The target is an integrase from Rhodobacterales, possibly a single domain of it: MTQEKVSPLRARMIEDMRIKGLGESSQKAHIRAVRYFVEFLGRSPDTATEEDLRAYQLHMVNTNVTPSTYNVRLVGLRFFFETTCKRPELKDCLHFRTEAPVTLASFPSFAAI

The starting design is a 66-residue minibinder: DDDDDDDDIFEKIFREASNLVRQAKSKKELREILDEFRRQNSDFMSEGDMLEVAETMRILFFKRIQ

Folding the sequences together gives this model.
Amino acid sequence: MTQEKVSPLRARMIEDMRIKGLGESSQKAHIRAVRYFVEFLGRSPDTATEEDLRAYQLHMVNTNVTPSTYNVRLVGLRFFFETTCKRPELKDCLHFRTEAPVTLASFPSFAAI
Amino acid sequence: DDDDDDDDIFEKIFREASNLVRQAKSKKELREILDEFRRQNSDFMSEGDMLEVAETMRILFFKRIQ
Repeated sequence: MTQEKVSPLRARMIEDMRIKGLGESSQKAHIRAVRYFVEFLGRSPDTATEEDLRAYQLHMVNTNVTPSTYNVRLVGLRFFFETTCKRPELKDCLHFRTEAPVTLASFPSFAAI
Repeated sequence: DDDDDDDDIFEKIFREASNLVRQAKSKKELREILDEFRRQNSDFMSEGDMLEVAETMRILFFKRIQ
């Protein structure tokens, strides 16, 4: 049974969030954000590369994750990589989506943007 | 797992903060909006939550005004 590989990172992230004084709702959201990333990655999330993070962000865009949900997930991932993994440089690979996106429902118009 | 019956409290608060800070036109207005947001939501947010939200809203603000 390999509980340590799955459990130790989650346990440490929870400890880190408690040390930072995050509330229960925030902790639940951050754990969920990492869980979605792990489901995408198929590997331990501490092994993530810059290309993995790029691909995950595209995946969320391509599957129509709303900007609000997308940004919430990035907050959780930024916390995880910076605080738990001690890889703060990966924050430069996580790009928040600003403002309401241009609607593409009827036609994409790069000239009108 | 059926978490979609639960309103995600953190996500709702984050979305509300994002909408409010889009109205800020200056760093001073951003601070005023975040201070008021903190007062209105202090029952639902810890100090750690507030710091994390404020940091994120500053990032979103500066990306928008650039």

The site combines target helices and neighboring loops. From binder helix 1, F10 lies against target S25, S26, A29, H30 and V72, while F14 covers target N71, V72 and V75. Binder S46 and D49 hydrogen-bond to the target's G21–G23 loop, and binder helix 3 runs past target H30 and V75 to F96. All structures and effects on binding are computed estimates, with no experimental test behind them. Each step mutates the baseline, the best design so far.

Step 1, R22M+D49H, gives a large predicted loss. The variant cannot be placed reliably, so its contacts are unknown. In the baseline, R22 rests on target E99, and D49 hydrogen-bonds to target S26 and the G23 backbone. Histidine may be a poor substitute for that compact acceptor, though either mutation could be responsible.

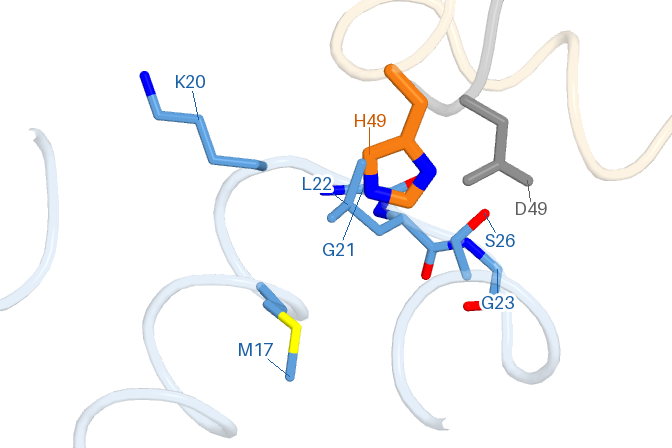
D49H overlaid on the baseline pose near target L22, G23 and S26, with the old side chain gray, the new one orange and target residues blue. Throughout, dashed lines are the polar contacts of just the one model drawn; the text goes by what most predictions agree on, which may be fewer bonds.

Step 2, E11T+E52L, leaves predicted affinity about level. The shorter T11 loses the hydrogen bond to target T69, and L52 gives up the one to target H30 while staying against V75. New bonds from binder D8, I9 and R15 to target serines may compensate. The baseline stays.

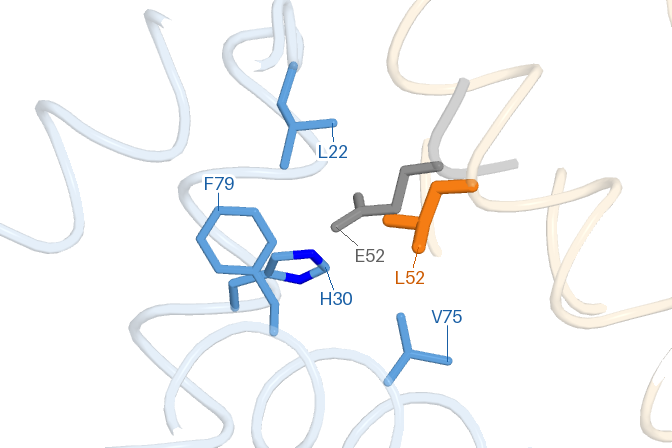
E52L beside target L22, H30, V75 and F79.

In step 3, D8E+E11K underperforms in silico. E8 loses the salt bridge to target R32, although binder D7 takes it up, and K11 still bonds to target T69. Binder F10, F14 and K63 each lose some packing, so the cost may be spread across the interface.

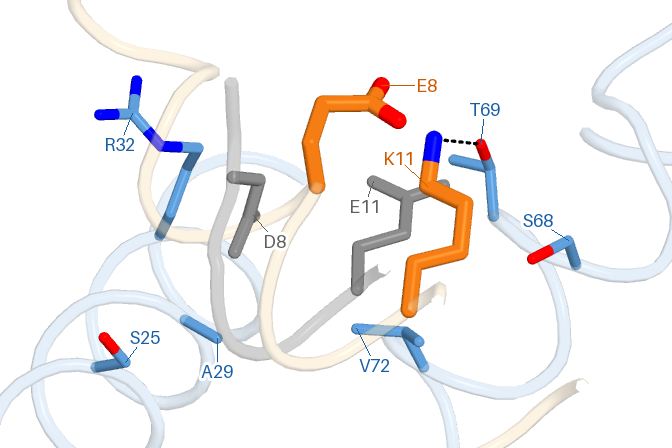
D8E and E11K with target R32, S68, T69 and V72.

Step 4, D6G+E55D, makes no clear predicted difference and is set aside. G6 only grazes target S25, and either acid at 55 just reaches target R78. Binder E11 lets go of target T69, again without evident cost.

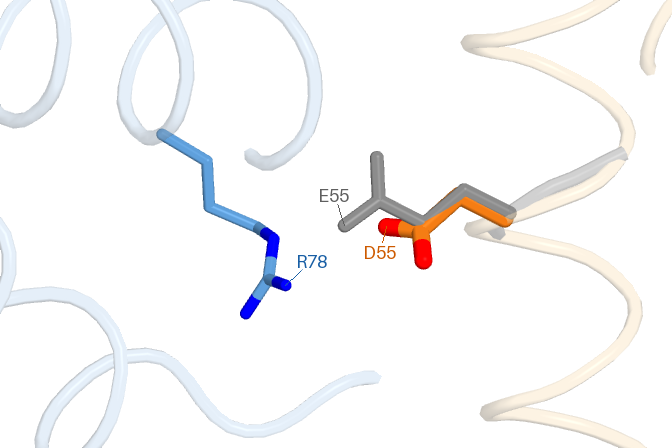
E55D next to target R78.

With I9P+S46T in step 5, predicted affinity increases, and both mutations enter the baseline. P9, like isoleucine, brushes target S25. T46 keeps the hydrogen bond to the target G21 backbone but drops the one to G23, while binder E11 gains bonds to target S68 and the T69 backbone. Proline may steady the start of helix 1, or branched threonine may stiffen its loop; their effects are not separated.

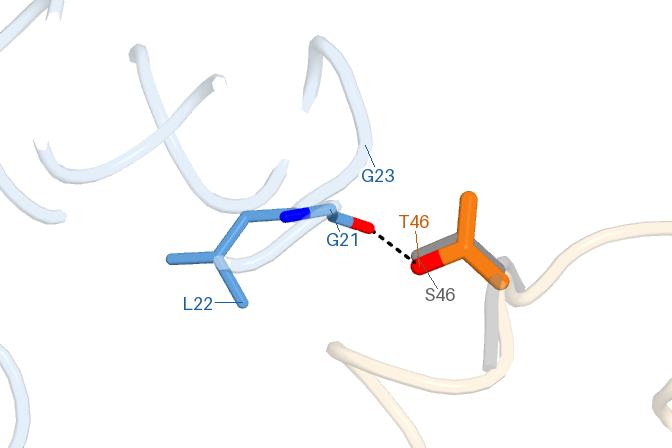
S46T at the target loop of G21, L22 and G23.

Step 6, F10N+F14G, underperforms by a wide margin in silico, and no dependable binding mode emerges. The rings that met target A29, H30, V72 and V75 are gone, probably leaving too little nonpolar surface to bury. Glycine may also weaken helix 1.

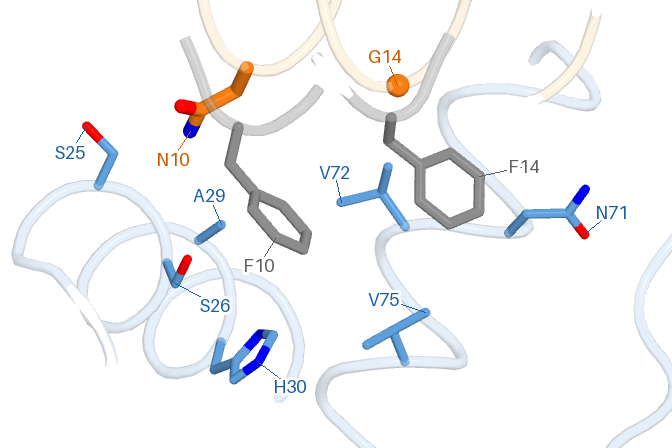
F10N and F14G overlaid on the baseline pose near target A29, H30, V72 and V75.

For F10G+N19K in step 7, predicted affinity decreases sharply. Neither new residue holds on to the target, the binder shifts, and E11 loses its added bonds. N19 only skimmed target E99, so removal of the well-packed F10 ring is the likelier cause.

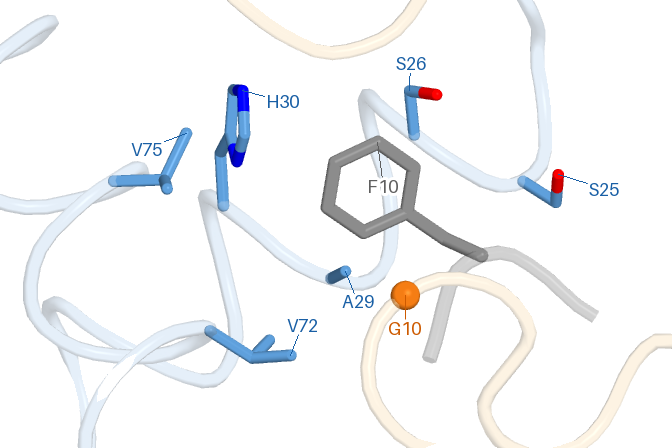
F10G among target S25, S26, A29, H30 and V72.

Step 8, F14Y+E52I, is a predicted loss. Y14 keeps target V72 and V75 but leaves N71. I52 touches target L22 in place of H30 and V75, and its side chain cannot hydrogen-bond. Unlike the earlier leucine, it fails to retain V75, perhaps because it branches closer to the backbone.

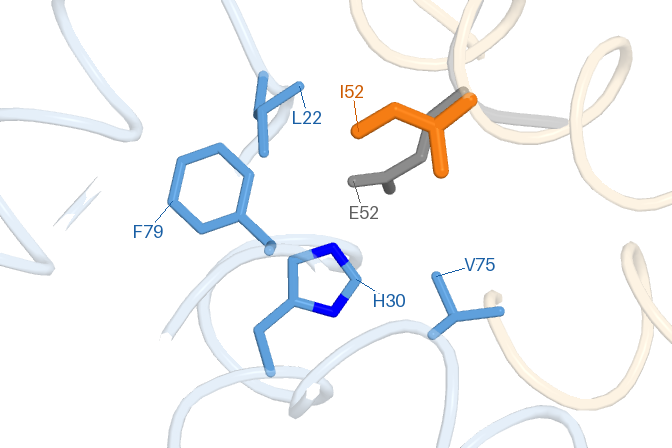
E52I with target L22, H30, V75 and F79.

In step 9, D6N+L60I roughly matches the baseline in silico and is not kept. Binder position 6 remains free of the target, and I60 meets target F96 as leucine did, suggesting that either aliphatic shape suits this ring.

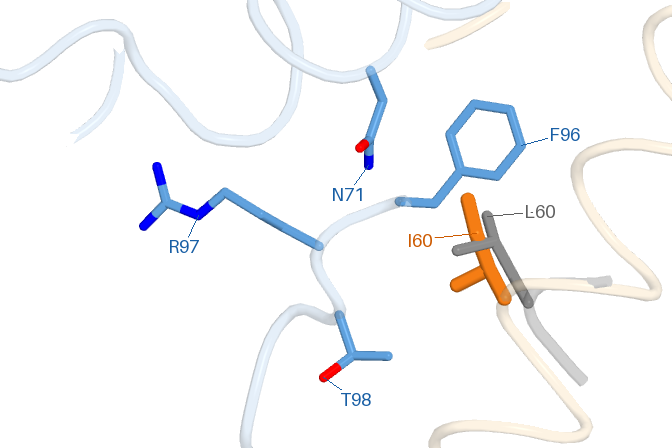
L60I near target F96, R97 and T98.

Step 10, N19G+T46L, brings a large predicted loss. With no trustworthy pose, only the old contacts offer clues. Leucine lacks the hydroxyl that T46 offers the target G21 backbone and may crowd that loop. N19 made little contact, but glycine there could destabilize its helix.

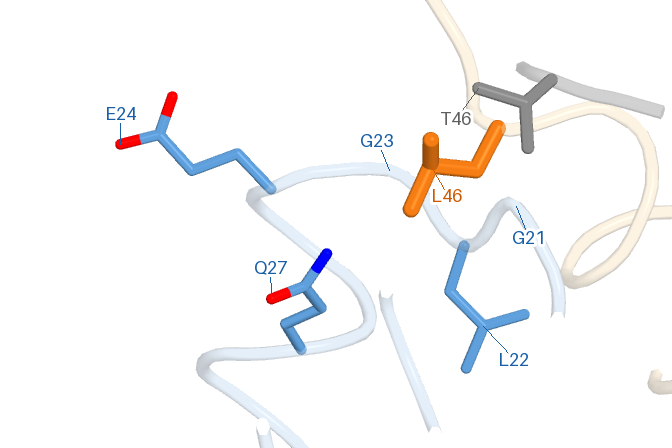
T46L overlaid on the baseline pose beside target G21, L22 and G23.

D6W+I59W, in step 11, strongly underperforms in silico. W6 finds no lasting partner, while W59 keeps target F96 and adds H95. These contacts do not explain the result, but they show that touching more of the target need not improve a design.

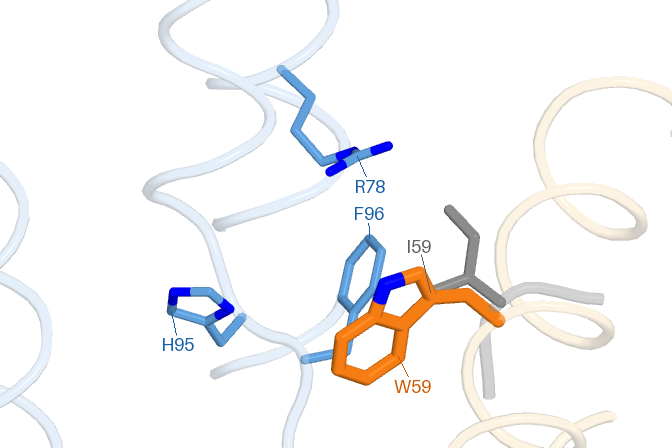
I59W with target R78, H95 and F96.

Step 12, F14Y+L60I, leaves predicted affinity essentially unchanged, and the baseline stands. Y14 again lies on target V72 and V75, and I60 on F96. Since tyrosine is tolerated here, E52I becomes the likelier source of the loss in step 8.

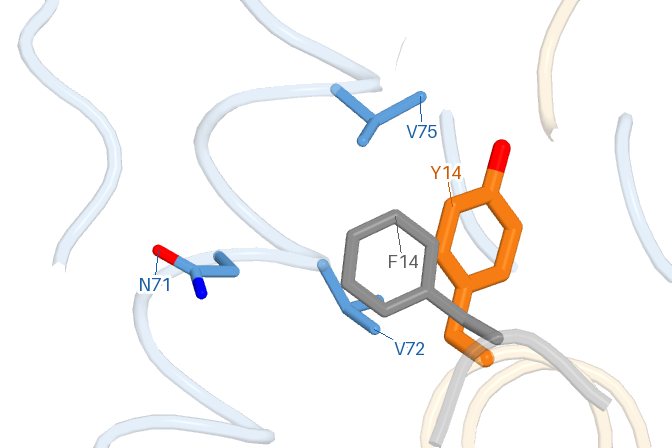
F14Y against target N71, V72 and V75.

In step 13, E52R+I59V, predicted affinity decreases greatly. V59 preserves the contact with target F96. R52 abandons target H30 for L22, F79 and a bond to the V75 backbone, and binder E11 loses hydrogen bonds. A longer, positive side chain near target R78 is a plausible liability, though it is not tested alone.

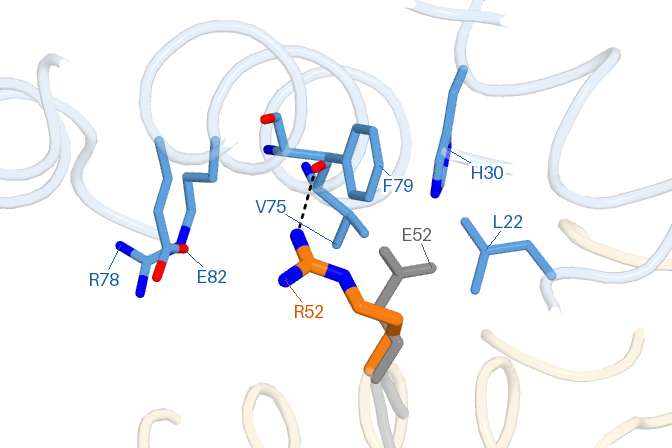
E52R among target L22, H30, V75, R78 and F79.

Step 14, F14M+K28A, yields a predicted gain and becomes the baseline. M14 keeps only target V72 of the ring's former partners, but binder F10 now reaches target V75 and E11 settles against target S68. Flexible methionine may let its neighbors fit better. Position 28, in binder helix 2, has no stable target contact before or after, yet alanine could contribute by favoring the helix.

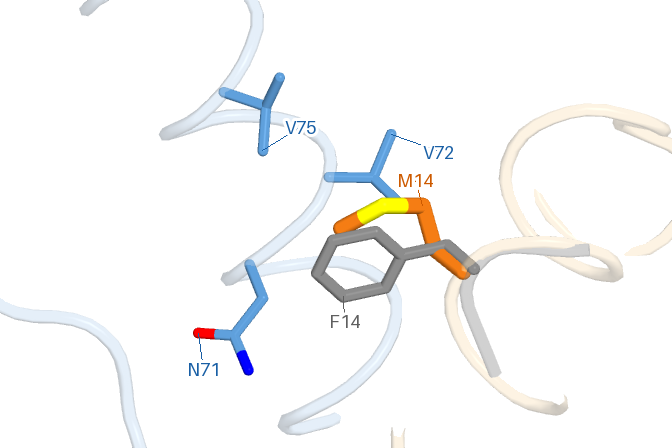
F14M beside target N71, V72 and V75.

Step 15, F10H+T46S, produces a large predicted loss. H10 retains target S26 and A29 but loses S25, H30, V72 and V75. S46 restores the starting design's bonds to the target loop, so the likelier problem is a smaller, polar ring that no longer reaches the valines.

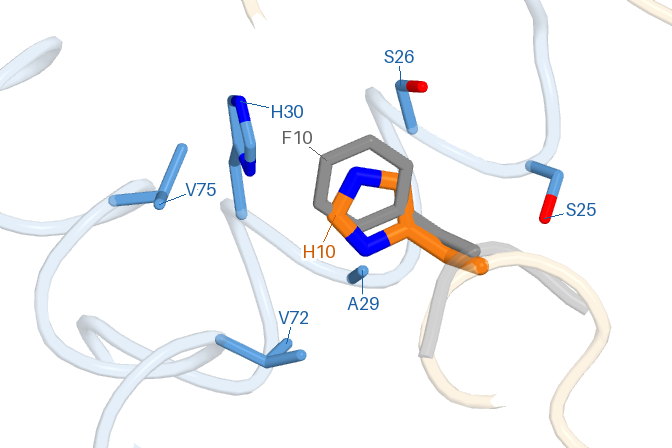
F10H with target S26, A29, H30, V72 and V75.

M14L+E55M, in step 16, performs about the same in silico and is not adopted. L14 touches target N71 as well as V72. M55 exchanges salt bridges with target R78 and K91 for packing against R78, and new bonds to that arginine from binder T56 and the E52 backbone may offset the change.

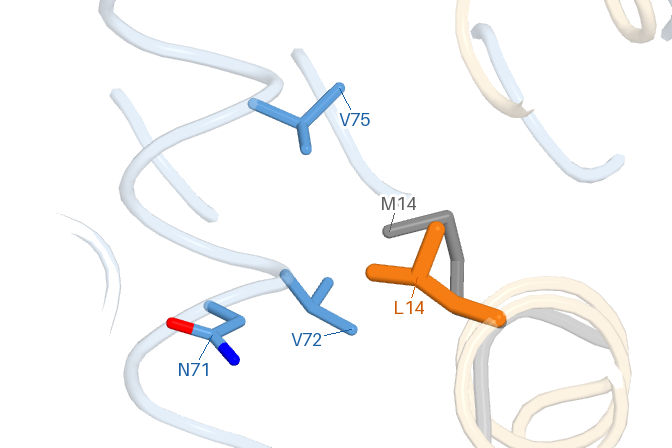
M14L near target N71, V72 and V75.

The best design carries I9P+F14M+K28A+S46T and, with a confidently modeled interface, far outperforms the start in silico: DDDDDDDDPFEKIMREASNLVRQAKSKAELREILDEFRRQNSDFMTEGDMLEVAETMRILFFKRIQ

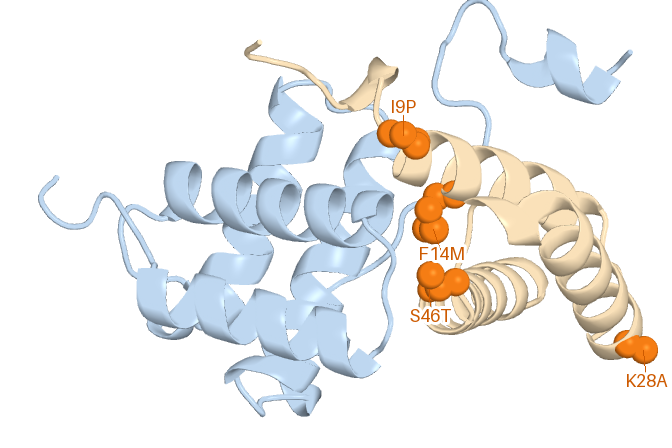
The final complex, with the target pale blue, the binder pale orange and the mutated side chains as orange spheres.

The predictions favor phenylalanine at binder position 10, spanning target S25, S26, A29, H30, V72 and V75; every variant replacing it fares far worse, though each carries a second mutation. Position 14 accepts several sizable, largely nonpolar side chains, with methionine or leucine in the best-performing designs. At the target's G21–G23 loop, the models favor a small hydroxyl residue at binder 46 and retaining D49. P9 and A28 are worth keeping alongside T46 and M14, although their separate contributions are unknown.

Along binder helix 3, the predictions support glutamate at 52 against target H30 and V75, with leucine tolerated, and medium aliphatic residues at 59 and 60 against target F96. Around this core, binder D5 and D8 pair with target R32, E55 with target R78 and K91, and R22 with target E99, while E11 bonds to target S68 and T69. The changes to avoid, judging from paired mutations, are small or polar residues at 10, glycine within helix 1, bulk at 46 or 59, and arginine or isoleucine at 52.